# A nanobody against a Vibrio HPr family phosphocarrier protein

The site on this Vibrio HPr family phosphocarrier protein posed a problem of mixed chemistry. Across its strands and the neighbouring helix and loops, aliphatic side chains lay among threonines, amides and charged groups. A binder had to cover the nonpolar surface without leaving polar groups deprived of both water and a partner.

Target sequence: MMHEFQVTFLVNDVNARAHVAQPLSRVARKFKSTLHIINITRNRSAELTKSLAVLQVGLQEGDLCQITAIGIDAELACFVIKDMLSAHYTVVGSKINYEFSSLLAERL

Starting nanobody: QVQLQESGGGLVQPGGSLRLSCAASGSISSIIALGWYRQPPGKQREWVATILRDGSTMYADSVKGRFAISRDNAKNTVYLQMNDLKPEDTAVYYCNAQNYRSASWGQGTQVTVSS

All structures and effects on binding were predicted by computer, and none was measured. Numbering is sequential along each chain and follows no antibody convention. A script made each variant from the parent sequence, meaning the best design at that point.

## The CDR3 loop

Replacing the nanobody's tyrosine 100 with serine lowered predicted affinity. The ring had rested against target Thr8, whereas the serine variant could not be placed reliably. A small hydroxyl side chain probably could not cover the same surface, and tyrosine was kept.

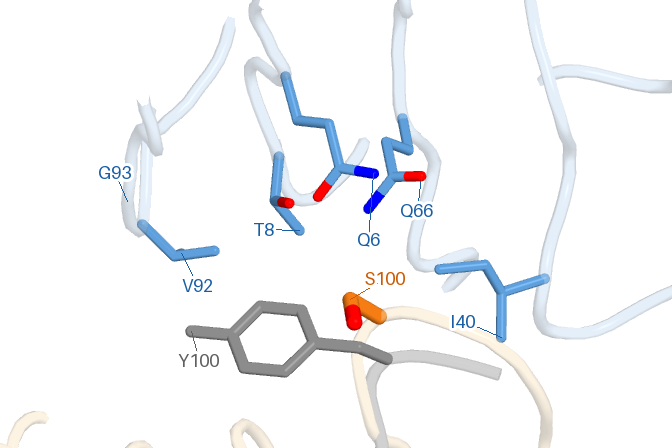
Tyrosine 100 to serine near target Thr8 and Gln66, with the old side chain gray, the new one orange and target residues blue. The close-ups each come from a single predicted structure, whose polar contacts are dashed; some don't hold up in repeat predictions, and the text doesn't count them.

Serine 102 to leucine scored above the starting design and became the parent sequence. Both side chains only grazed target Ile40. Leucine may have suited that nonpolar neighbour better, but the contacts did not explain the gain.

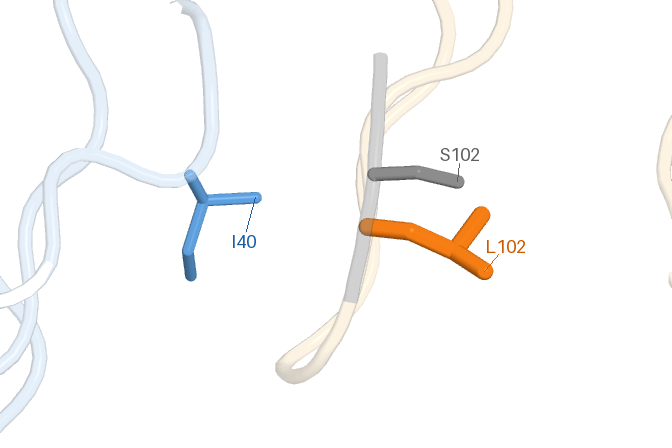
Serine 102 to leucine beside target Ile40.

Glutamine 98 to serine, together with leucine 102 to threonine, ranked far worse. Gln98 had hydrogen-bonded to target Thr41 and lain against both Thr41 and Leu64, while Leu102 was peripheral. No dependable complex emerged. Serine may have been too short to reach, although the two effects were not separated.

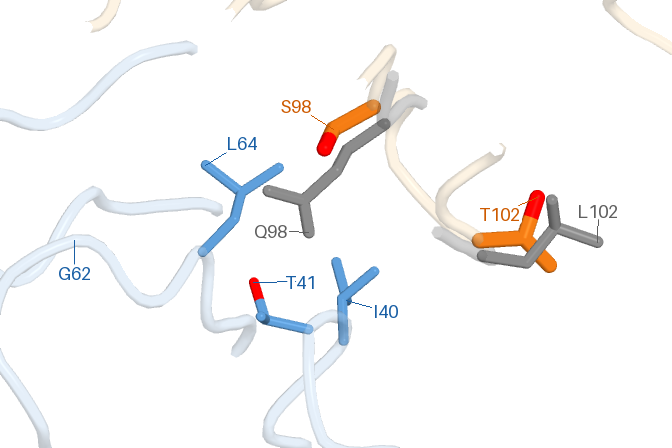
Glutamine 98 to serine and leucine 102 to threonine, with target Ile40, Thr41 and Leu64.

Asparagine 99 to aspartate was expected to hurt and was set aside. The amide had brushed target Ile40 and Leu64, and the carboxylate brushed only Ile40. So small a change in contact left the cause unclear.

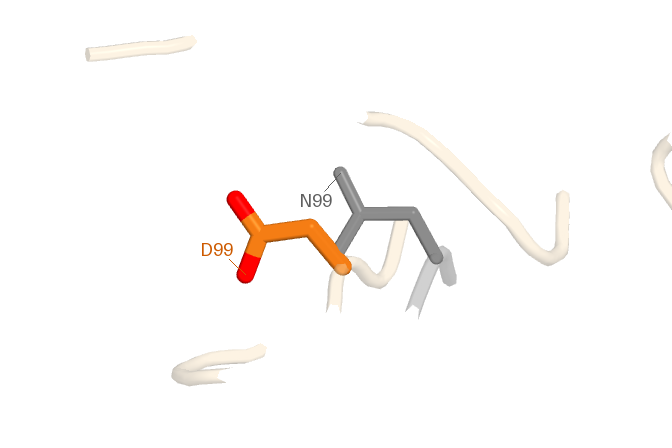
Asparagine 99 to aspartate, with no target residue near enough to draw.

## Around the target's strands

With isoleucine 32 changed to glutamine, predicted affinity fell sharply. This CDR1 residue had sat against target Leu64, and the variant had no convincing binding mode. A polar amide was presumably a poor partner for leucine, which offers no hydrogen bonds in exchange for displaced water.

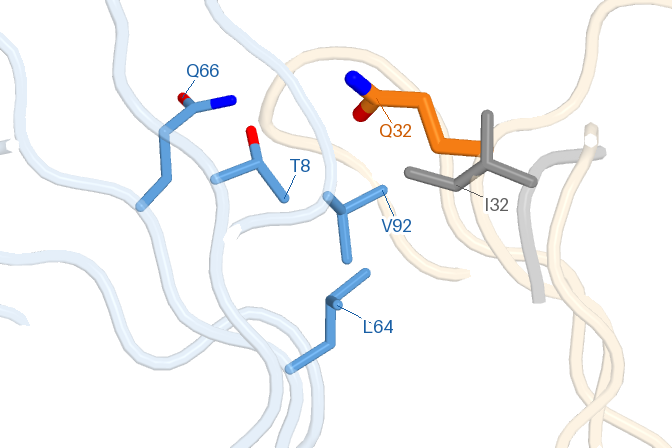
Isoleucine 32 to glutamine near target Leu64 and Val92.

Leucine 52 to asparagine, in CDR2, scored far below the parent sequence. Leu52 had made a nonpolar contact with target Val92, and after the replacement the nanobody's position was uncertain. Asparagine branches much as leucine does, which suggested that hydrophobic character mattered here.

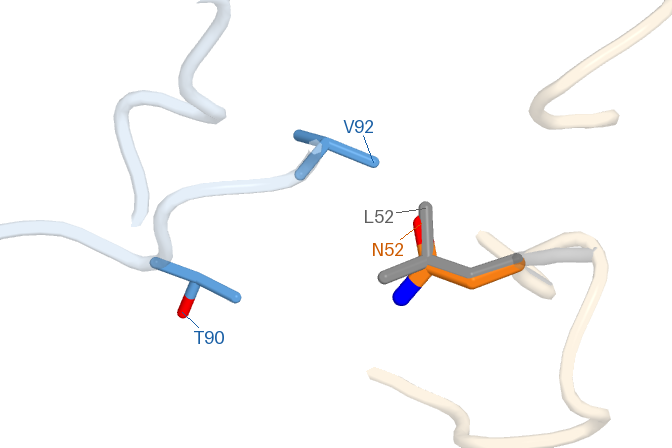
Leucine 52 to asparagine, overlaid on the parent's pose by target Thr90 and Val92.

The pairing of isoleucine 32 to phenylalanine with glutamine 98 to glutamate ranked far worse. Both original residues had met target Leu64, and Gln98 had also bonded to Thr41, but the variant gave no trustworthy pose. The ring may have been too bulky, or glutamate may have lacked a needed hydrogen-bond donor.

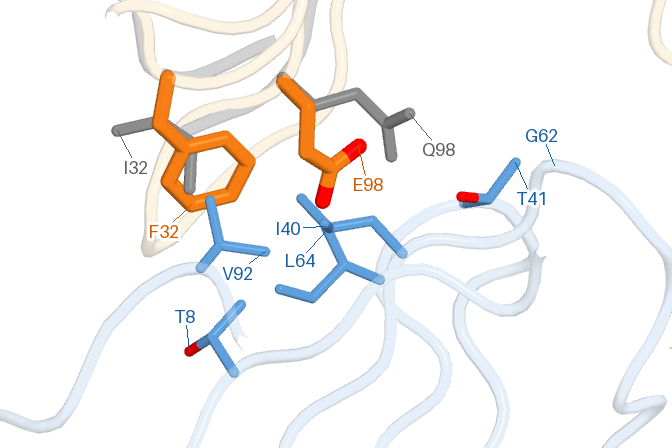
Isoleucine 32 to phenylalanine and glutamine 98 to glutamate, overlaid on the parent's pose near target Thr41 and Leu64.

Leucine 52 to proline with tyrosine 100 to valine was expected to hurt greatly. In the parent sequence, Leu52 met target Val92, while Tyr100 lay against target Thr8 and Lys95 and hydrogen-bonded through its own backbone to Gln66. The new contacts could not be assigned. Proline could have distorted CDR2, and valine offered much less surface than the ring.

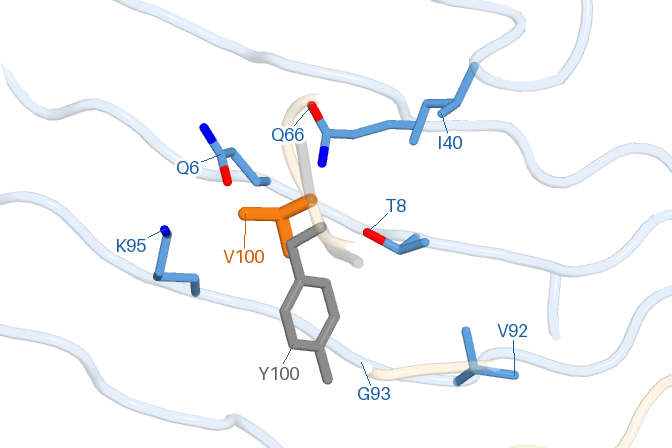
Tyrosine 100 to valine among target Thr8, Gln66 and Lys95.

Changing leucine 52 to glycine and glutamine 98 to asparagine brought a steep fall in predicted affinity, with no well-defined complex. Glycine removed the side chain that had met target Val92. Asparagine retained an amide but, being a methylene shorter, may have missed target Thr41.

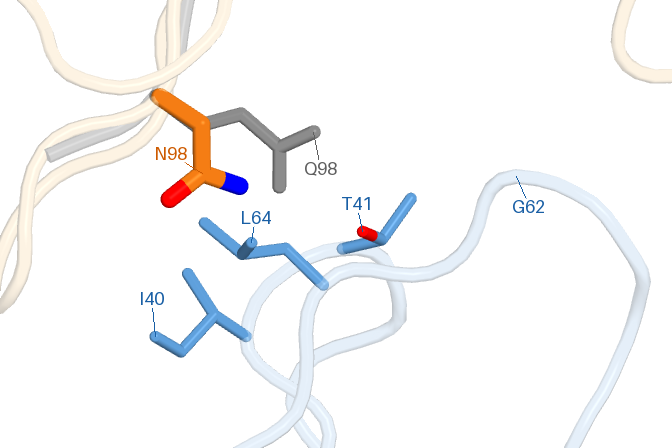
Glutamine 98 to asparagine, overlaid on the parent's pose near target Thr41 and Leu64.

The variant carrying leucine 52 to alanine and arginine 101 to leucine scored far below its parent and could not be positioned with confidence. Arg101, in CDR3, had only skimmed target Ile40. Trimming the side chain facing target Val92 therefore seemed the likelier cause, though it was not isolated.

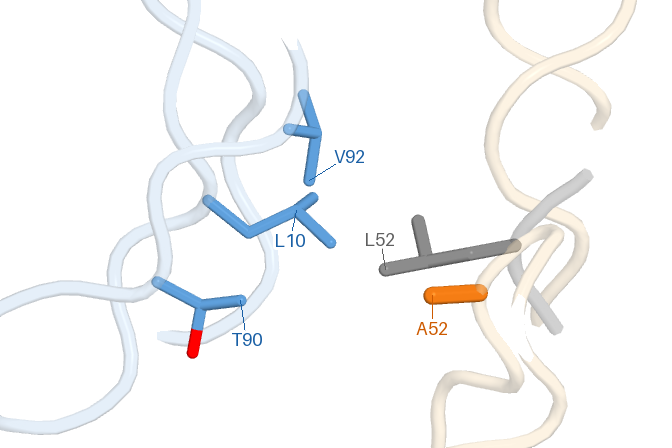
Leucine 52 to alanine near target Leu10, Thr90 and Val92.

Leucine 52 to alanine, this time with asparagine 99 to leucine, also ranked far worse, and its placement was unresolved. Asn99 had made only glancing contact with target Ile40 and Leu64. If shortening residue 52 was the problem, an extra leucine in CDR3 had not compensated in either variant.

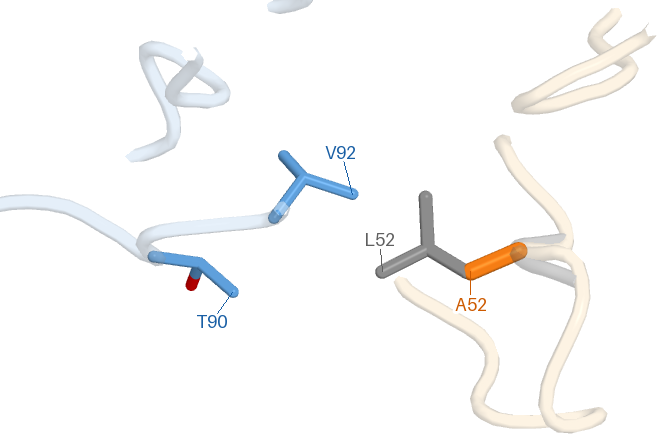
Leucine 52 to alanine, overlaid on the parent's pose beside target Thr90 and Val92.

When isoleucine 32 went to lysine and tyrosine 100 to tryptophan, predicted affinity dropped steeply and no credible arrangement was found. Lysine brought a charge to the position facing target Leu64, and the larger indole may have fitted poorly by target Thr8 and Lys95. Either could have accounted for the loss.

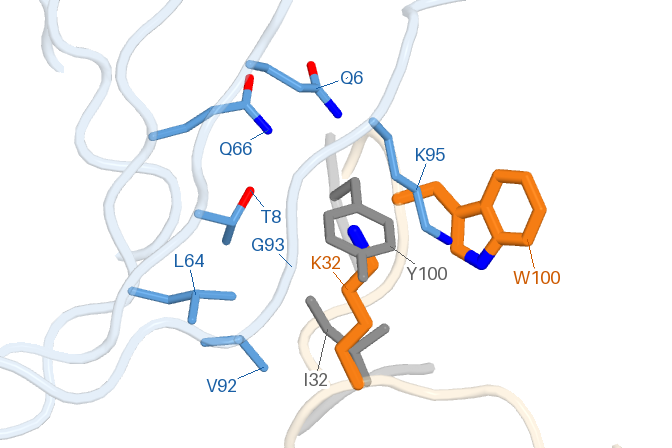
Isoleucine 32 to lysine and tyrosine 100 to tryptophan, overlaid on the parent's pose near target Thr8, Leu64 and Lys95.

Tyrosine 100 to isoleucine, made alone, scored far below the parent sequence. Tyrosine's contacts with target Thr8, Lys95 and Gln66 gave way to an uncertain pose. Hydrophobicity alone was apparently insufficient, perhaps because a branched aliphatic group lacks the ring's reach and flat face.

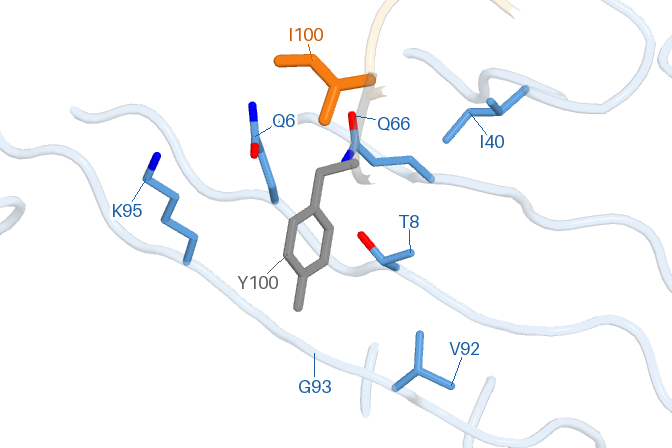
Tyrosine 100 to isoleucine, with target Thr8, Gln66 and Lys95.

## The helix at Thr41 and the strand at Val92

Glutamine 98 to arginine was expected to hurt severely. The neutral amide had fitted against target Thr41 and Leu64, whereas the arginine variant had no reliable fit. Arginine can also donate hydrogen bonds, so its length or charge was the more probable obstacle.

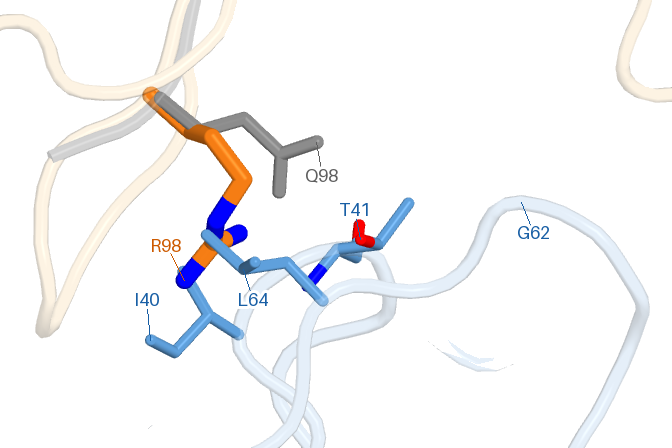
Glutamine 98 to arginine, overlaid on the parent's pose by target Thr41 and Leu64.

Arginine 101 to asparagine, combined with alanine 103 to tryptophan, ranked far worse. Both original CDR3 residues had lightly touched target Ile40, and Ala103 also Thr41. The variant's binding geometry was indeterminate. Crowding by tryptophan was plausible, but the loss of arginine could have contributed.

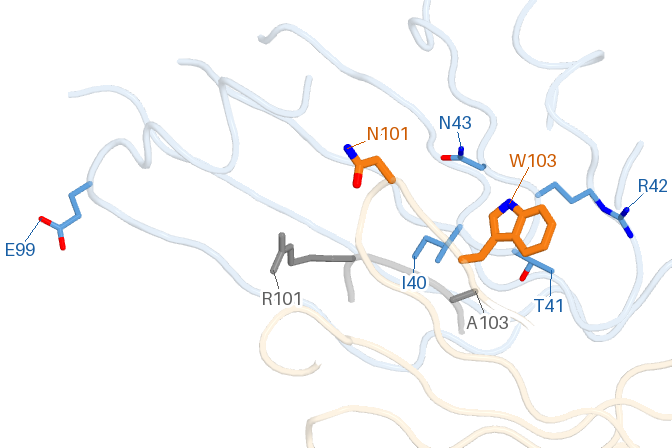
Arginine 101 to asparagine and alanine 103 to tryptophan near target Ile40, Thr41 and Arg42.

On its own, leucine 52 to glycine cut predicted affinity sharply. No side chain remained to meet target Val92, and the complex became ill defined. Lost nonpolar contact was a likely reason, consistent with the other replacements here, and glycine may also have loosened the loop.

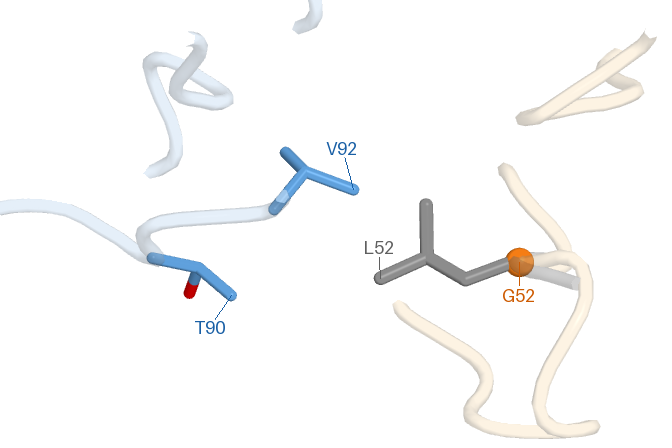
Leucine 52 to glycine, overlaid on the parent's pose near target Thr90 and Val92.

Alanine 103 to valine scored far below the parent sequence and yielded no secure placement. Alanine's faint contact with target Ile40 and Thr41 did not explain so large an effect. Taken with the tryptophan variant, the result suggested that there was little room for a larger residue.

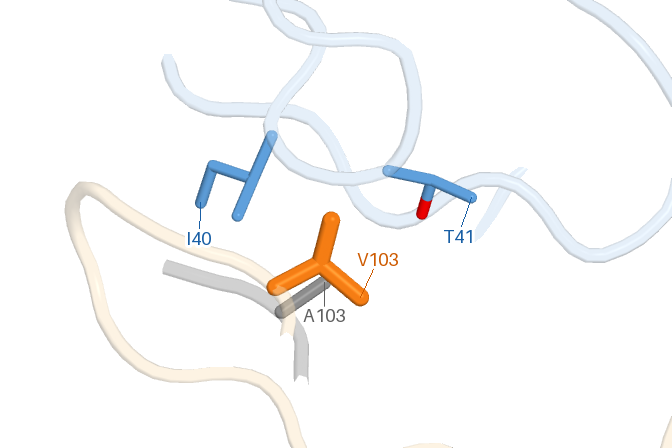
Alanine 103 to valine beside target Ile40 and Thr41.

## Beside the target's Leu10 and Leu64

With methionine 58 changed to lysine and asparagine 99 to aspartate, predicted affinity rose greatly, and both replacements joined Leu102 in the parent sequence. Met58, in CDR2, had rested on target Leu10, and Lys58 lay against both Leu10 and Thr90. Residue 99 still only grazed target Ile40 and Leu64.

Because Asp99 alone had ranked worse on the same parent, the gain pointed to lysine, at least in this combination. Its methylenes could preserve nonpolar contact while its amine stayed hydrated. That explanation was incomplete, since methionine had also reached Thr90 in the starting design.

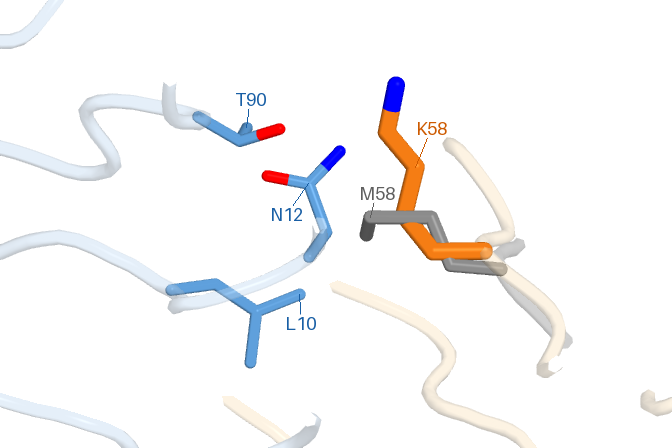
Methionine 58 to lysine near target Leu10, Asn12 and Thr90.

Alanine 33 to glycine with tyrosine 100 to phenylalanine ranked far worse than the new parent sequence. Ala33, in CDR1, had made marginal contact with target Leu64, and Tyr100 had engaged target Thr8, Lys95 and Gln66. The variant could not be seated reliably. The missing hydroxyl, a more flexible CDR1 or both could have been responsible.

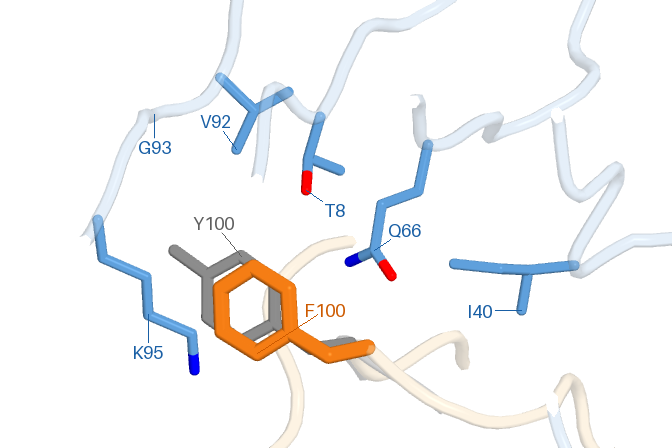
Tyrosine 100 to phenylalanine near target Thr8, Gln66 and Lys95.

## The interface as a whole

The best design carried methionine 58 to lysine, asparagine 99 to aspartate and serine 102 to leucine. It ranked far better than the starting nanobody, and its interface was predicted with moderate confidence.

Final nanobody: QVQLQESGGGLVQPGGSLRLSCAASGSISSIIALGWYRQPPGKQREWVATILRDGSTKYADSVKGRFAISRDNAKNTVYLQMNDLKPEDTAVYYCNAQDYRLASWGQGTQVTVSS

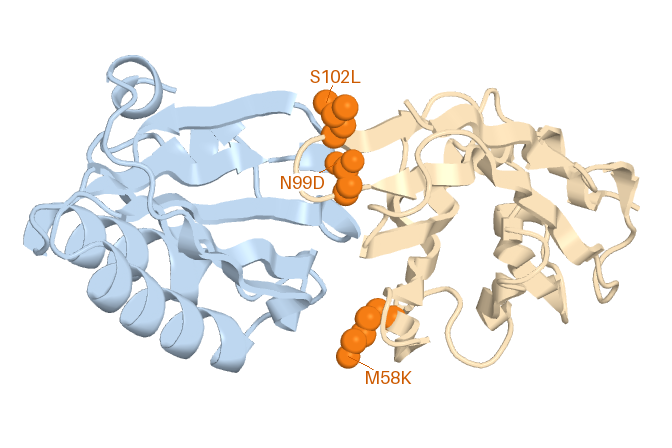
The final complex, with the target pale blue, the nanobody pale orange and side chains that differ from the start as orange spheres.

The predictions favored aliphatic side chains opposite the target's aliphatic ones, with Ile32 against Leu64 and Leu52 against Val92. They also favored a neutral amide of glutamine's length at 98, hydrogen-bonded to the side chain and backbone of target Thr41, and tyrosine at 100, spanning target Thr8 and Lys95 with its backbone bonded to Gln66. Lysine at 58, accompanied by Asp99, was preferred beside target Leu10 and Thr90, as was leucine at 102 near Ile40.

Other modelled contacts came from nanobody residues that were never varied. Tyr37 bonded to the backbone of target Gly62, Trp47 covered Glu61 and Gly62, Thr50 met Leu10, and Trp105 met Thr41.

The predictions disfavored a polar residue at 32, a polar or shortened side chain at 52, arginine at 98, loss of the ring at 100 and added bulk at 103. Even conservative replacements at 98 and 100 appeared unpromising, though these were tried only alongside other changes.